Scientist: Which surface does the binder cover on this target, a MerR-type helix-turn-helix protein from Lactobacillaceae?

Target: MRISQLAASTGIPISTIRYYDYQHLIPESYMHKLPNGQRDFTAAAIPFLTKIHTIIHAGVQINELKTLLIERPTPAVIDQQVAVVRHRIAEIEKTQAELESYKQTLLSLLNDK

Starting binder: SPAAAALARVLAGPFSPEEREFLREFFRFIEEALEDDDDDDSEEGERNYARAFLYFEDGYSERLERAALEIVRAVRRERRRRRRRRRQ

Predicted starting complex, target first:
Amino acid sequence: MRISQLAASTGIPISTIRYYDYQHLIPESYMHKLPNGQRDFTAAAIPFLTKIHTIIHAGVQINELKTLLIERPTPAVIDQQVAVVRHRIAEIEKTQAELESYKQTLLSLLNDK
Amino acid sequence: SPAAAALARVLAGPFSPEEREFLREFFRFIEEALEDDDDDDSEEGERNYARAFLYFEDGYSERLERAALEIVRAVRRERRRRRRRRRQ
Repeated sequence: MRISQLAASTGIPISTIRYYDYQHLIPESYMHKLPNGQRDFTAAAIPFLTKIHTIIHAGVQINELKTLLIERPTPAVIDQQVAVVRHRIAEIEKTQAELESYKQTLLSLLNDK
Repeated sequence: SPAAAALARVLAGPFSPEEREFLREFFRFIEEALEDDDDDDSEEGERNYARAFLYFEDGYSERLERAALEIVRAVRRERRRRRRRRRQ
């Protein structure tokens, strides 16, 4: 499929998908550059891009995502992968607590009118 | 090329060495990204290229965004000109 169809199917902007490609985040099994310079994506690219886009929106940086995508990692790389995931989960939990506090403040304003 | 000339004009501006390297990298990104014909030609599409790169590189400034937009527009003008030549 073309990049415009992939963008429509994933909800990811074309510019963002091209940035992921530029950063070498899209394996050759999901994308082939044709002789005319056009990019042809497999249907499997849809769930793959959706997954990595979600990970990035969870706050994972591009260089950290490259570490997470390493296949057959050494024990040291596994430790790095776990640390990235655990840190992001901890930061998400902190933000959830802050958002809950903000919500309760707003609710109190409605009750105090 | 006209696009390379536009990069040279942008780099002549008052940018730090780090900002100049950012703009050179952005030029390489845009050249690679716009190789095919399947693109978002809108003004919003142009901003999306600049914003995507700036978002991920942690280097945002309004001056860098304006410079990045000038690069996108120059590469698109050159690409449109090449398309017209192929069809003639």

Colleague: A helical face bearing Ser15, Arg18, Tyr19 and Tyr22, and neighboring strands carrying Lys33 and Arg39. All structures and binding outcomes here are computed, not measured.

Scientist: Each trial alters the binder's best design so far, the template. What about Ala33→Asp with Asp39→Gln? Ala33 packs against target Arg18 and hydrogen-bonds to it through its backbone; Asp39 grazes it.

Colleague: Predicted binding is greatly reduced. No reliable pose emerges, so contacts cannot explain why.

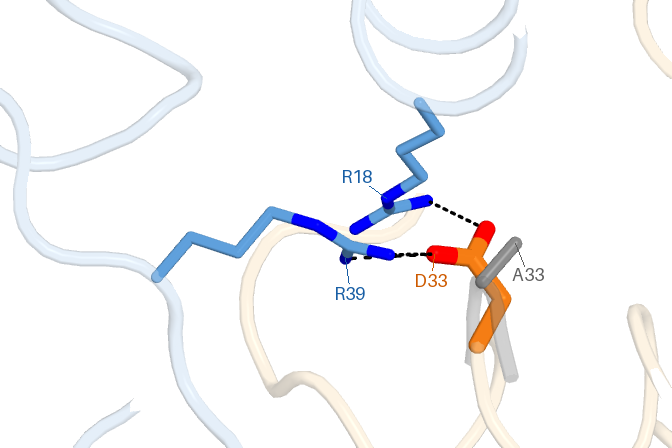
Ala33→Asp near target Arg18 and Arg39, with the old side chain gray, the new orange and target residues blue. Each close-up shows one of several predicted models, with close polar atoms joined by dashes; a bond that most other predictions lack is treated as absent in the text.

Scientist: And Glu25→Arg, Glu32→Asp and Arg63→Glu? Both glutamates lie against target Tyr22, Glu25 hydrogen-bonding to it; Glu32 also bonds to target Arg39 through its backbone. Arg63 has no steady contact.

Colleague: Predicted binding is greatly improved, and this becomes the template. Arg25 only brushes Tyr22, and Glu63 stays free. Asp32 forms salt bridges with target Lys33 and Arg39, which may outweigh its proximity to target Asp21, though the substitutions share the credit.

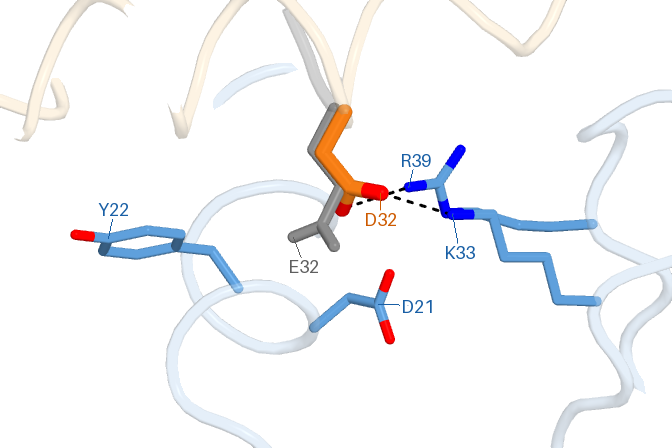
Glu32→Asp among target Asp21, Tyr22, Lys33 and Arg39.

Scientist: Next, Glu46→Ala and Ala52→Thr? Glu46 has no lasting contact; Ala52 rests on target Ser15.

Colleague: The pair is predicted to be helpful and joins the template. Ala46 remains unengaged, while Thr52 hydrogen-bonds to Ser15 and also packs against target Tyr19. Its hydroxyl and methyl plausibly suit this partly polar, partly aromatic spot.

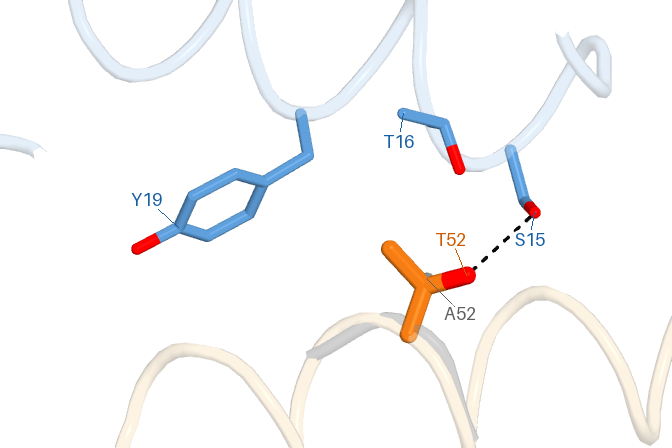
Ala52→Thr beside target Ser15, Thr16 and Tyr19.

Scientist: Consider Glu35→Arg, Tyr49→Leu and Phe56→Met. Glu35 pairs with target Lys33 and Arg39. Tyr49 packs on target Ser15 and Arg18, hydrogen-bonding to the latter. Phe56 nestles among target Tyr19, Tyr20, Ile56 and Ile62.

Colleague: These are predicted to be very harmful. Arg35 disengages, Leu49 lacks the hydrogen bond, and Met56 keeps only Tyr19. Charge repulsion and thinner packing probably both contribute.

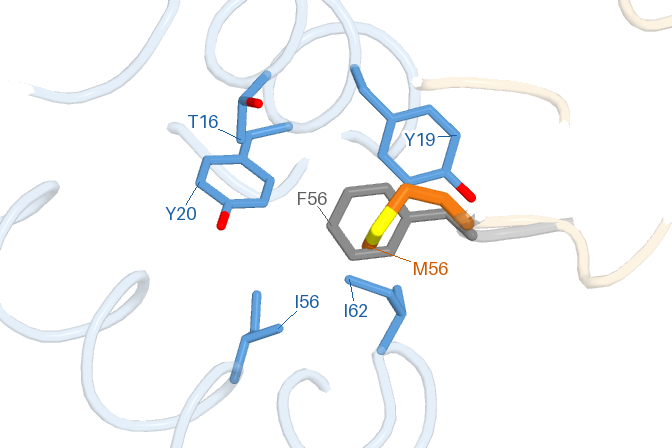
Phe56→Met with target Thr16, Tyr19, Tyr20, Ile56 and Ile62.

Scientist: What of Asp32→Glu and Tyr49→Asp? Asp32 bridges target Lys33 and Arg39; Tyr49 lies over target Ser15 and Arg18.

Colleague: Predicted binding is reduced. Glu32 returns to target Tyr22 without those bridges, suggesting that the shorter acid fits better. Asp49 gains a salt bridge to Arg18, but binder Asp36 loses its own, and the ring's packing is gone.

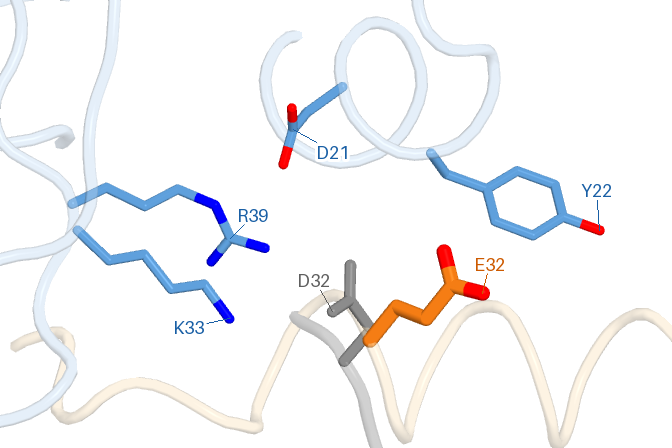
Asp32→Glu amid target Asp21, Tyr22, Lys33 and Arg39.

Scientist: How about Phe29→Tyr, Tyr49→Leu and Phe53→Ile? Both phenylalanines touch target Tyr19 and Tyr22; Phe29 and Tyr49 contact target Arg18.

Colleague: Together they are predicted to be strongly harmful. Tyr29 bonds to Arg18's backbone but leaves Tyr19, Leu49 merely packs on Arg18, and Ile53 keeps both tyrosines. The original rings may fit this surface more closely.

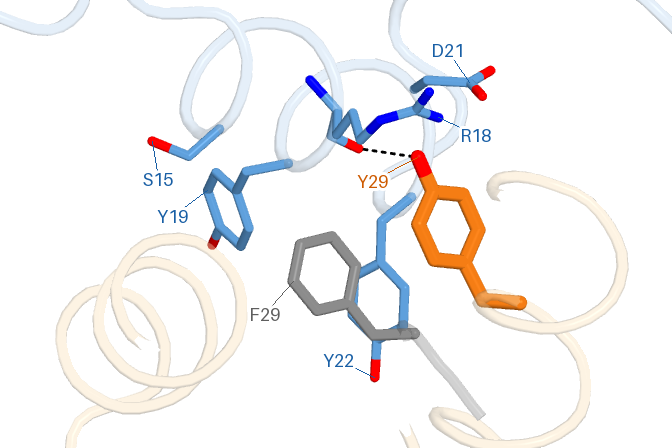
Phe29→Tyr near target Ser15, Arg18, Tyr19, Asp21 and Tyr22.

Scientist: And Arg25→Val, Thr52→Leu and Phe56→Arg? Arg25 skims target Tyr22, Thr52 hydrogen-bonds to target Ser15, and Phe56 occupies the tyrosine and isoleucine patch.

Colleague: Predicted binding is sharply reduced. Val25 still skims Tyr22, Leu52 packs without the hydrogen bond, and Arg56 scarcely reaches target Tyr19. A charge likely suits that hydrophobic patch poorly.

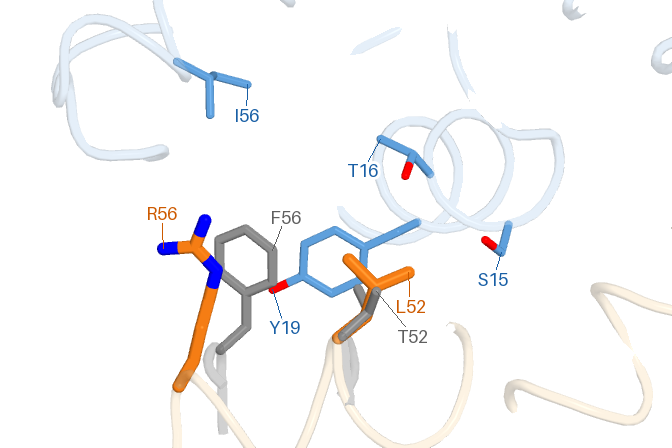
Phe56→Arg and Thr52→Leu near target Ser15, Thr16, Tyr19 and Ile56, with the old binder overlaid on the new pose.

Scientist: Take Ala33→Asn, Asp40→Asn and Asn48→Glu. Ala33 sits against target Arg18, Asp40 grazes target Ile14, and Asn48's backbone bonds to target Ser15.

Colleague: The combination is predicted to be harmful. Yet Asn33 adds a hydrogen bond to target Arg39, Asn40 packs on Ile14, and Glu48 bonds to Ser15. The cost may lie elsewhere: binder Glu35 loses its bridge to target Lys33.

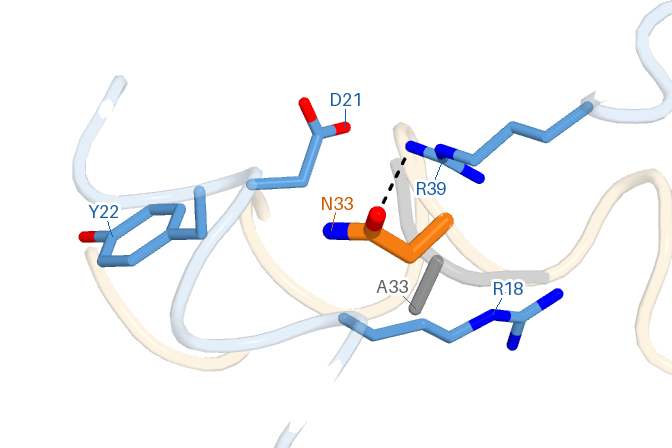
Ala33→Asn beside target Arg18, Asp21, Tyr22 and Arg39.

Scientist: Suppose Asn48→Glu, at that Ser15 contact, accompanies Val10→Gly? Val10 has no steady target partner.

Colleague: Predicted binding is reduced. Gly10 has none either, Glu48 hardly meets Ser15, and binder Asp38 lets go of target Arg2 and Ile3. Glycine might also loosen the first helix.

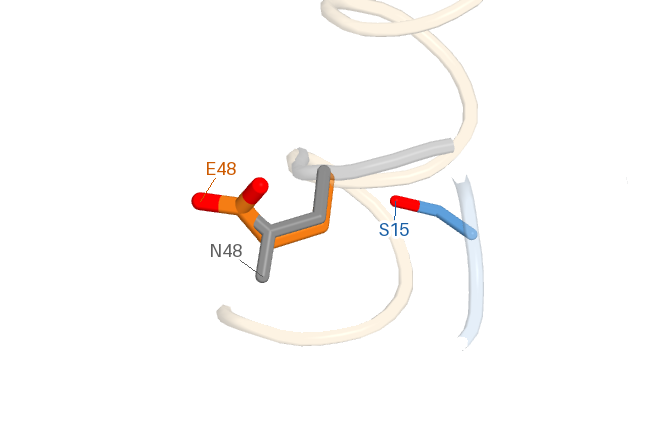
Asn48→Glu and target Ser15.

Scientist: And Asn48→Glu with Pro17→Gly, another position without steady contact?

Colleague: This too is predicted to be harmful. Gly17 stays free, Glu48 packs on target Ser15 without hydrogen bonding, and binder Asp38 loses target Ile3. Glutamate is the common suspect, but never appears alone.

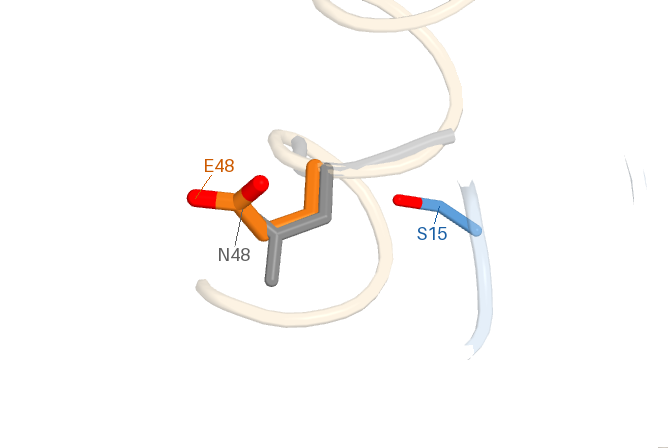
Asn48→Glu next to target Ser15.

Scientist: What about Ala33→Asp, Asp40→Phe and Thr52→Ser? Ala33 contacts target Arg18, Asp40 brushes target Ile14, and Thr52 touches target Ser15 and Tyr19.

Colleague: Predicted binding is heavily reduced, although Asp33 forms salt bridges with target Arg18 and Arg39. Phe40 finds no partner, and Ser52 keeps Ser15 but loses Tyr19, presumably for want of the methyl. Binder Glu35 again releases target Lys33, so a larger residue 33 may disturb its neighbors.

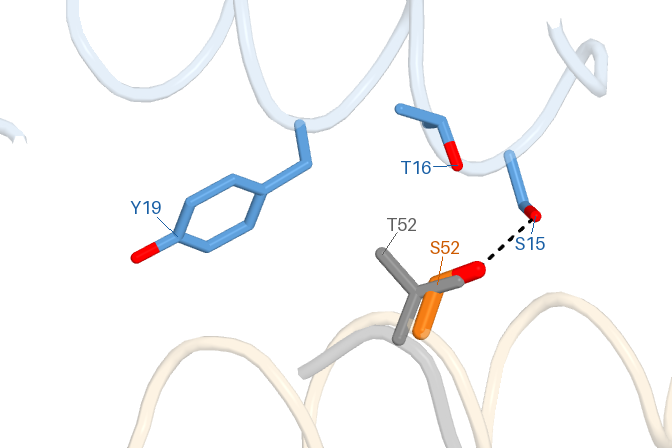
Thr52→Ser with target Ser15, Thr16 and Tyr19.

Scientist: Then Asn48→Ser, Phe56→His and Ser61→Thr? Asn48 bonds to target Ser15, Phe56 covers the hydrophobic patch, and Ser61 is unengaged.

Colleague: The set is predicted to be harmful. Ser48 adds a hydrogen bond to Ser15 and Thr61 stays free, but His56 retains only target Tyr19. A smaller, more polar ring seems a poor replacement.

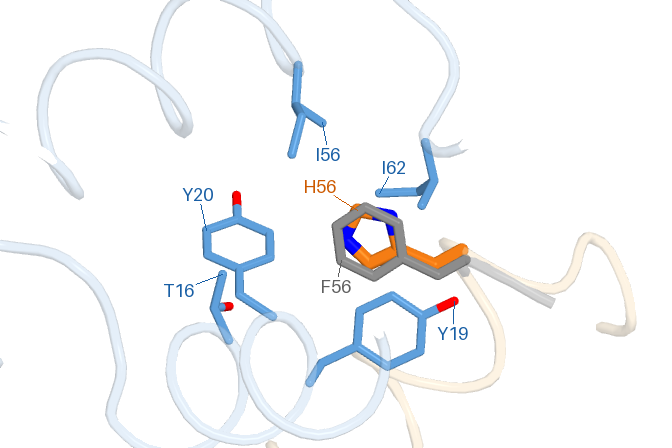
Phe56→His with target Thr16, Tyr19, Tyr20, Ile56 and Ile62.

Scientist: How do Ala33→Lys, Asp38→Glu and Glu57→Leu fare? Ala33 adjoins target Arg18. Asp38 hydrogen-bonds to target Ile3, Ser4 and Arg18, and Glu57 to target Tyr19 and Gln23.

Colleague: Predicted binding is much reduced. Lys33 pairs with target Asp21 but approaches the positive target Arg39. Glu38 packs without those hydrogen bonds, perhaps being too long, and Leu57 loses contact.

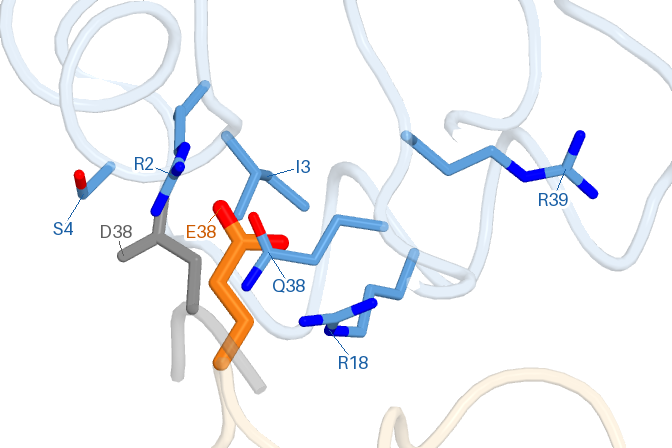
Asp38→Glu among target Arg2, Ile3, Ser4, Arg18, Gln38 and Arg39.

Scientist: And Phe29→Met with Glu57→Pro? Phe29 spans target Arg18, Tyr19 and Tyr22; Glu57 bonds to target Tyr19 and Gln23.

Colleague: They are predicted to be very harmful. Met29 keeps only Tyr22, and Pro57 makes no steady contact. Proline may also distort the helix, as binder Phe56 loses target Ile62.

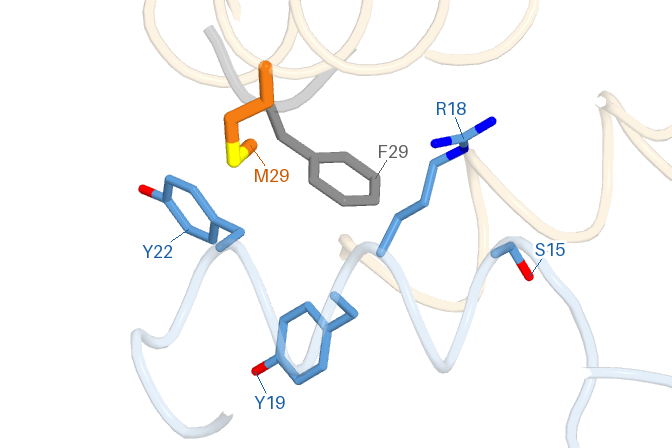
Phe29→Met near target Ser15, Arg18, Tyr19 and Tyr22.

Scientist: What follows from Arg25→Ala, Asp36→Glu and Phe56→Met? Arg25 grazes target Tyr22, Asp36 bridges target Arg2 and Arg18, and Phe56 packs into the hydrophobic patch.

Colleague: Predicted binding is greatly reduced. Ala25 still grazes Tyr22, and Glu36 swaps Arg2 for target Arg39. Met56 again holds only target Tyr19, making lost packing a likely contributor.

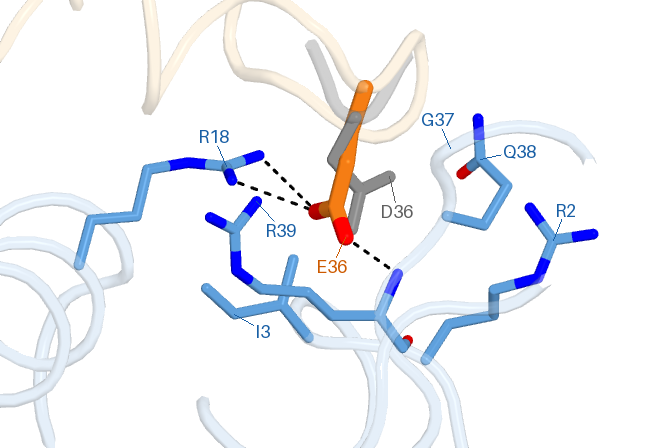
Asp36→Glu amid target Arg2, Ile3, Arg18, Gly37, Gln38 and Arg39.

Scientist: And Glu35→Asp with Tyr49→Ala? Glu35 reaches target Lys33 and Arg39; Tyr49 covers target Ser15 and Arg18.

Colleague: The pair is predicted to be harmful. Asp35 touches only target Gly37, apparently too short for the salt bridges, and Ala49 barely reaches Ser15.

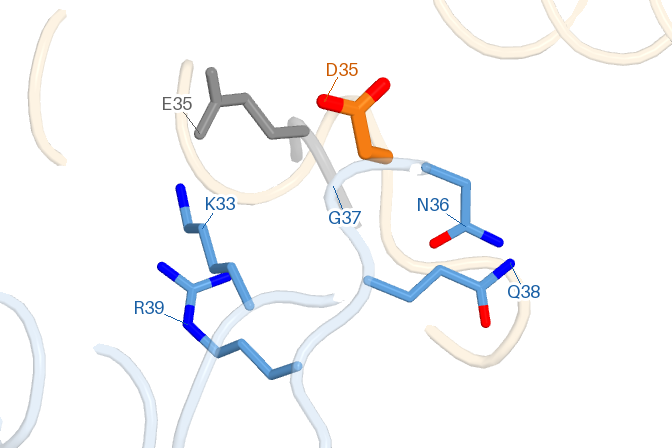
Glu35→Asp beside target Lys33, Asn36, Gly37, Gln38 and Arg39.

Scientist: Which design is best overall?

Colleague: The template carrying Glu25→Arg, Glu32→Asp, Glu46→Ala, Ala52→Thr and Arg63→Glu. Its predicted binding is greatly improved over the start, with a confidently modelled interface.

Final binder: SPAAAALARVLAGPFSPEEREFLRRFFRFIEDALEDDDDDDSEEGARNYARTFLYFEDGYSEELERAALEIVRAVRRERRRRRRRRRQ

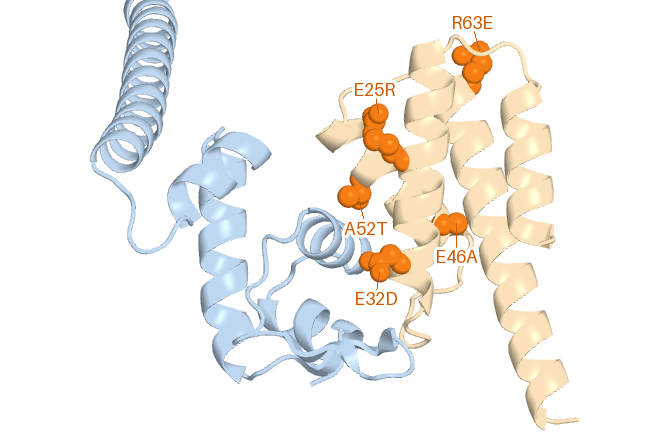
The final complex, with the target pale blue, the binder pale orange and side chains that differ from the start as orange spheres.

Scientist: So what does this target want?

Colleague: The predictions favor binder rings at Phe29, Tyr49, Phe53 and Phe56, covering the target's Arg18, tyrosines and isoleucines. They favor acids of particular lengths: Asp32 and Glu35 for target Lys33 and Arg39, and Asp36, Asp37 and Asp38 around target Arg2, Ser4 and Arg18. Small Ala33 fits beside target Arg18, Asn48 and Thr52 meet target Ser15, and Glu57 bonds to target Tyr19 and Gln23.

Substitutions came in groups, so individual roles are inferred. Still, the predictions argue against enlarging binder residue 33, replacing those rings, putting positive charge near target Arg39, or treating aspartate and glutamate as interchangeable.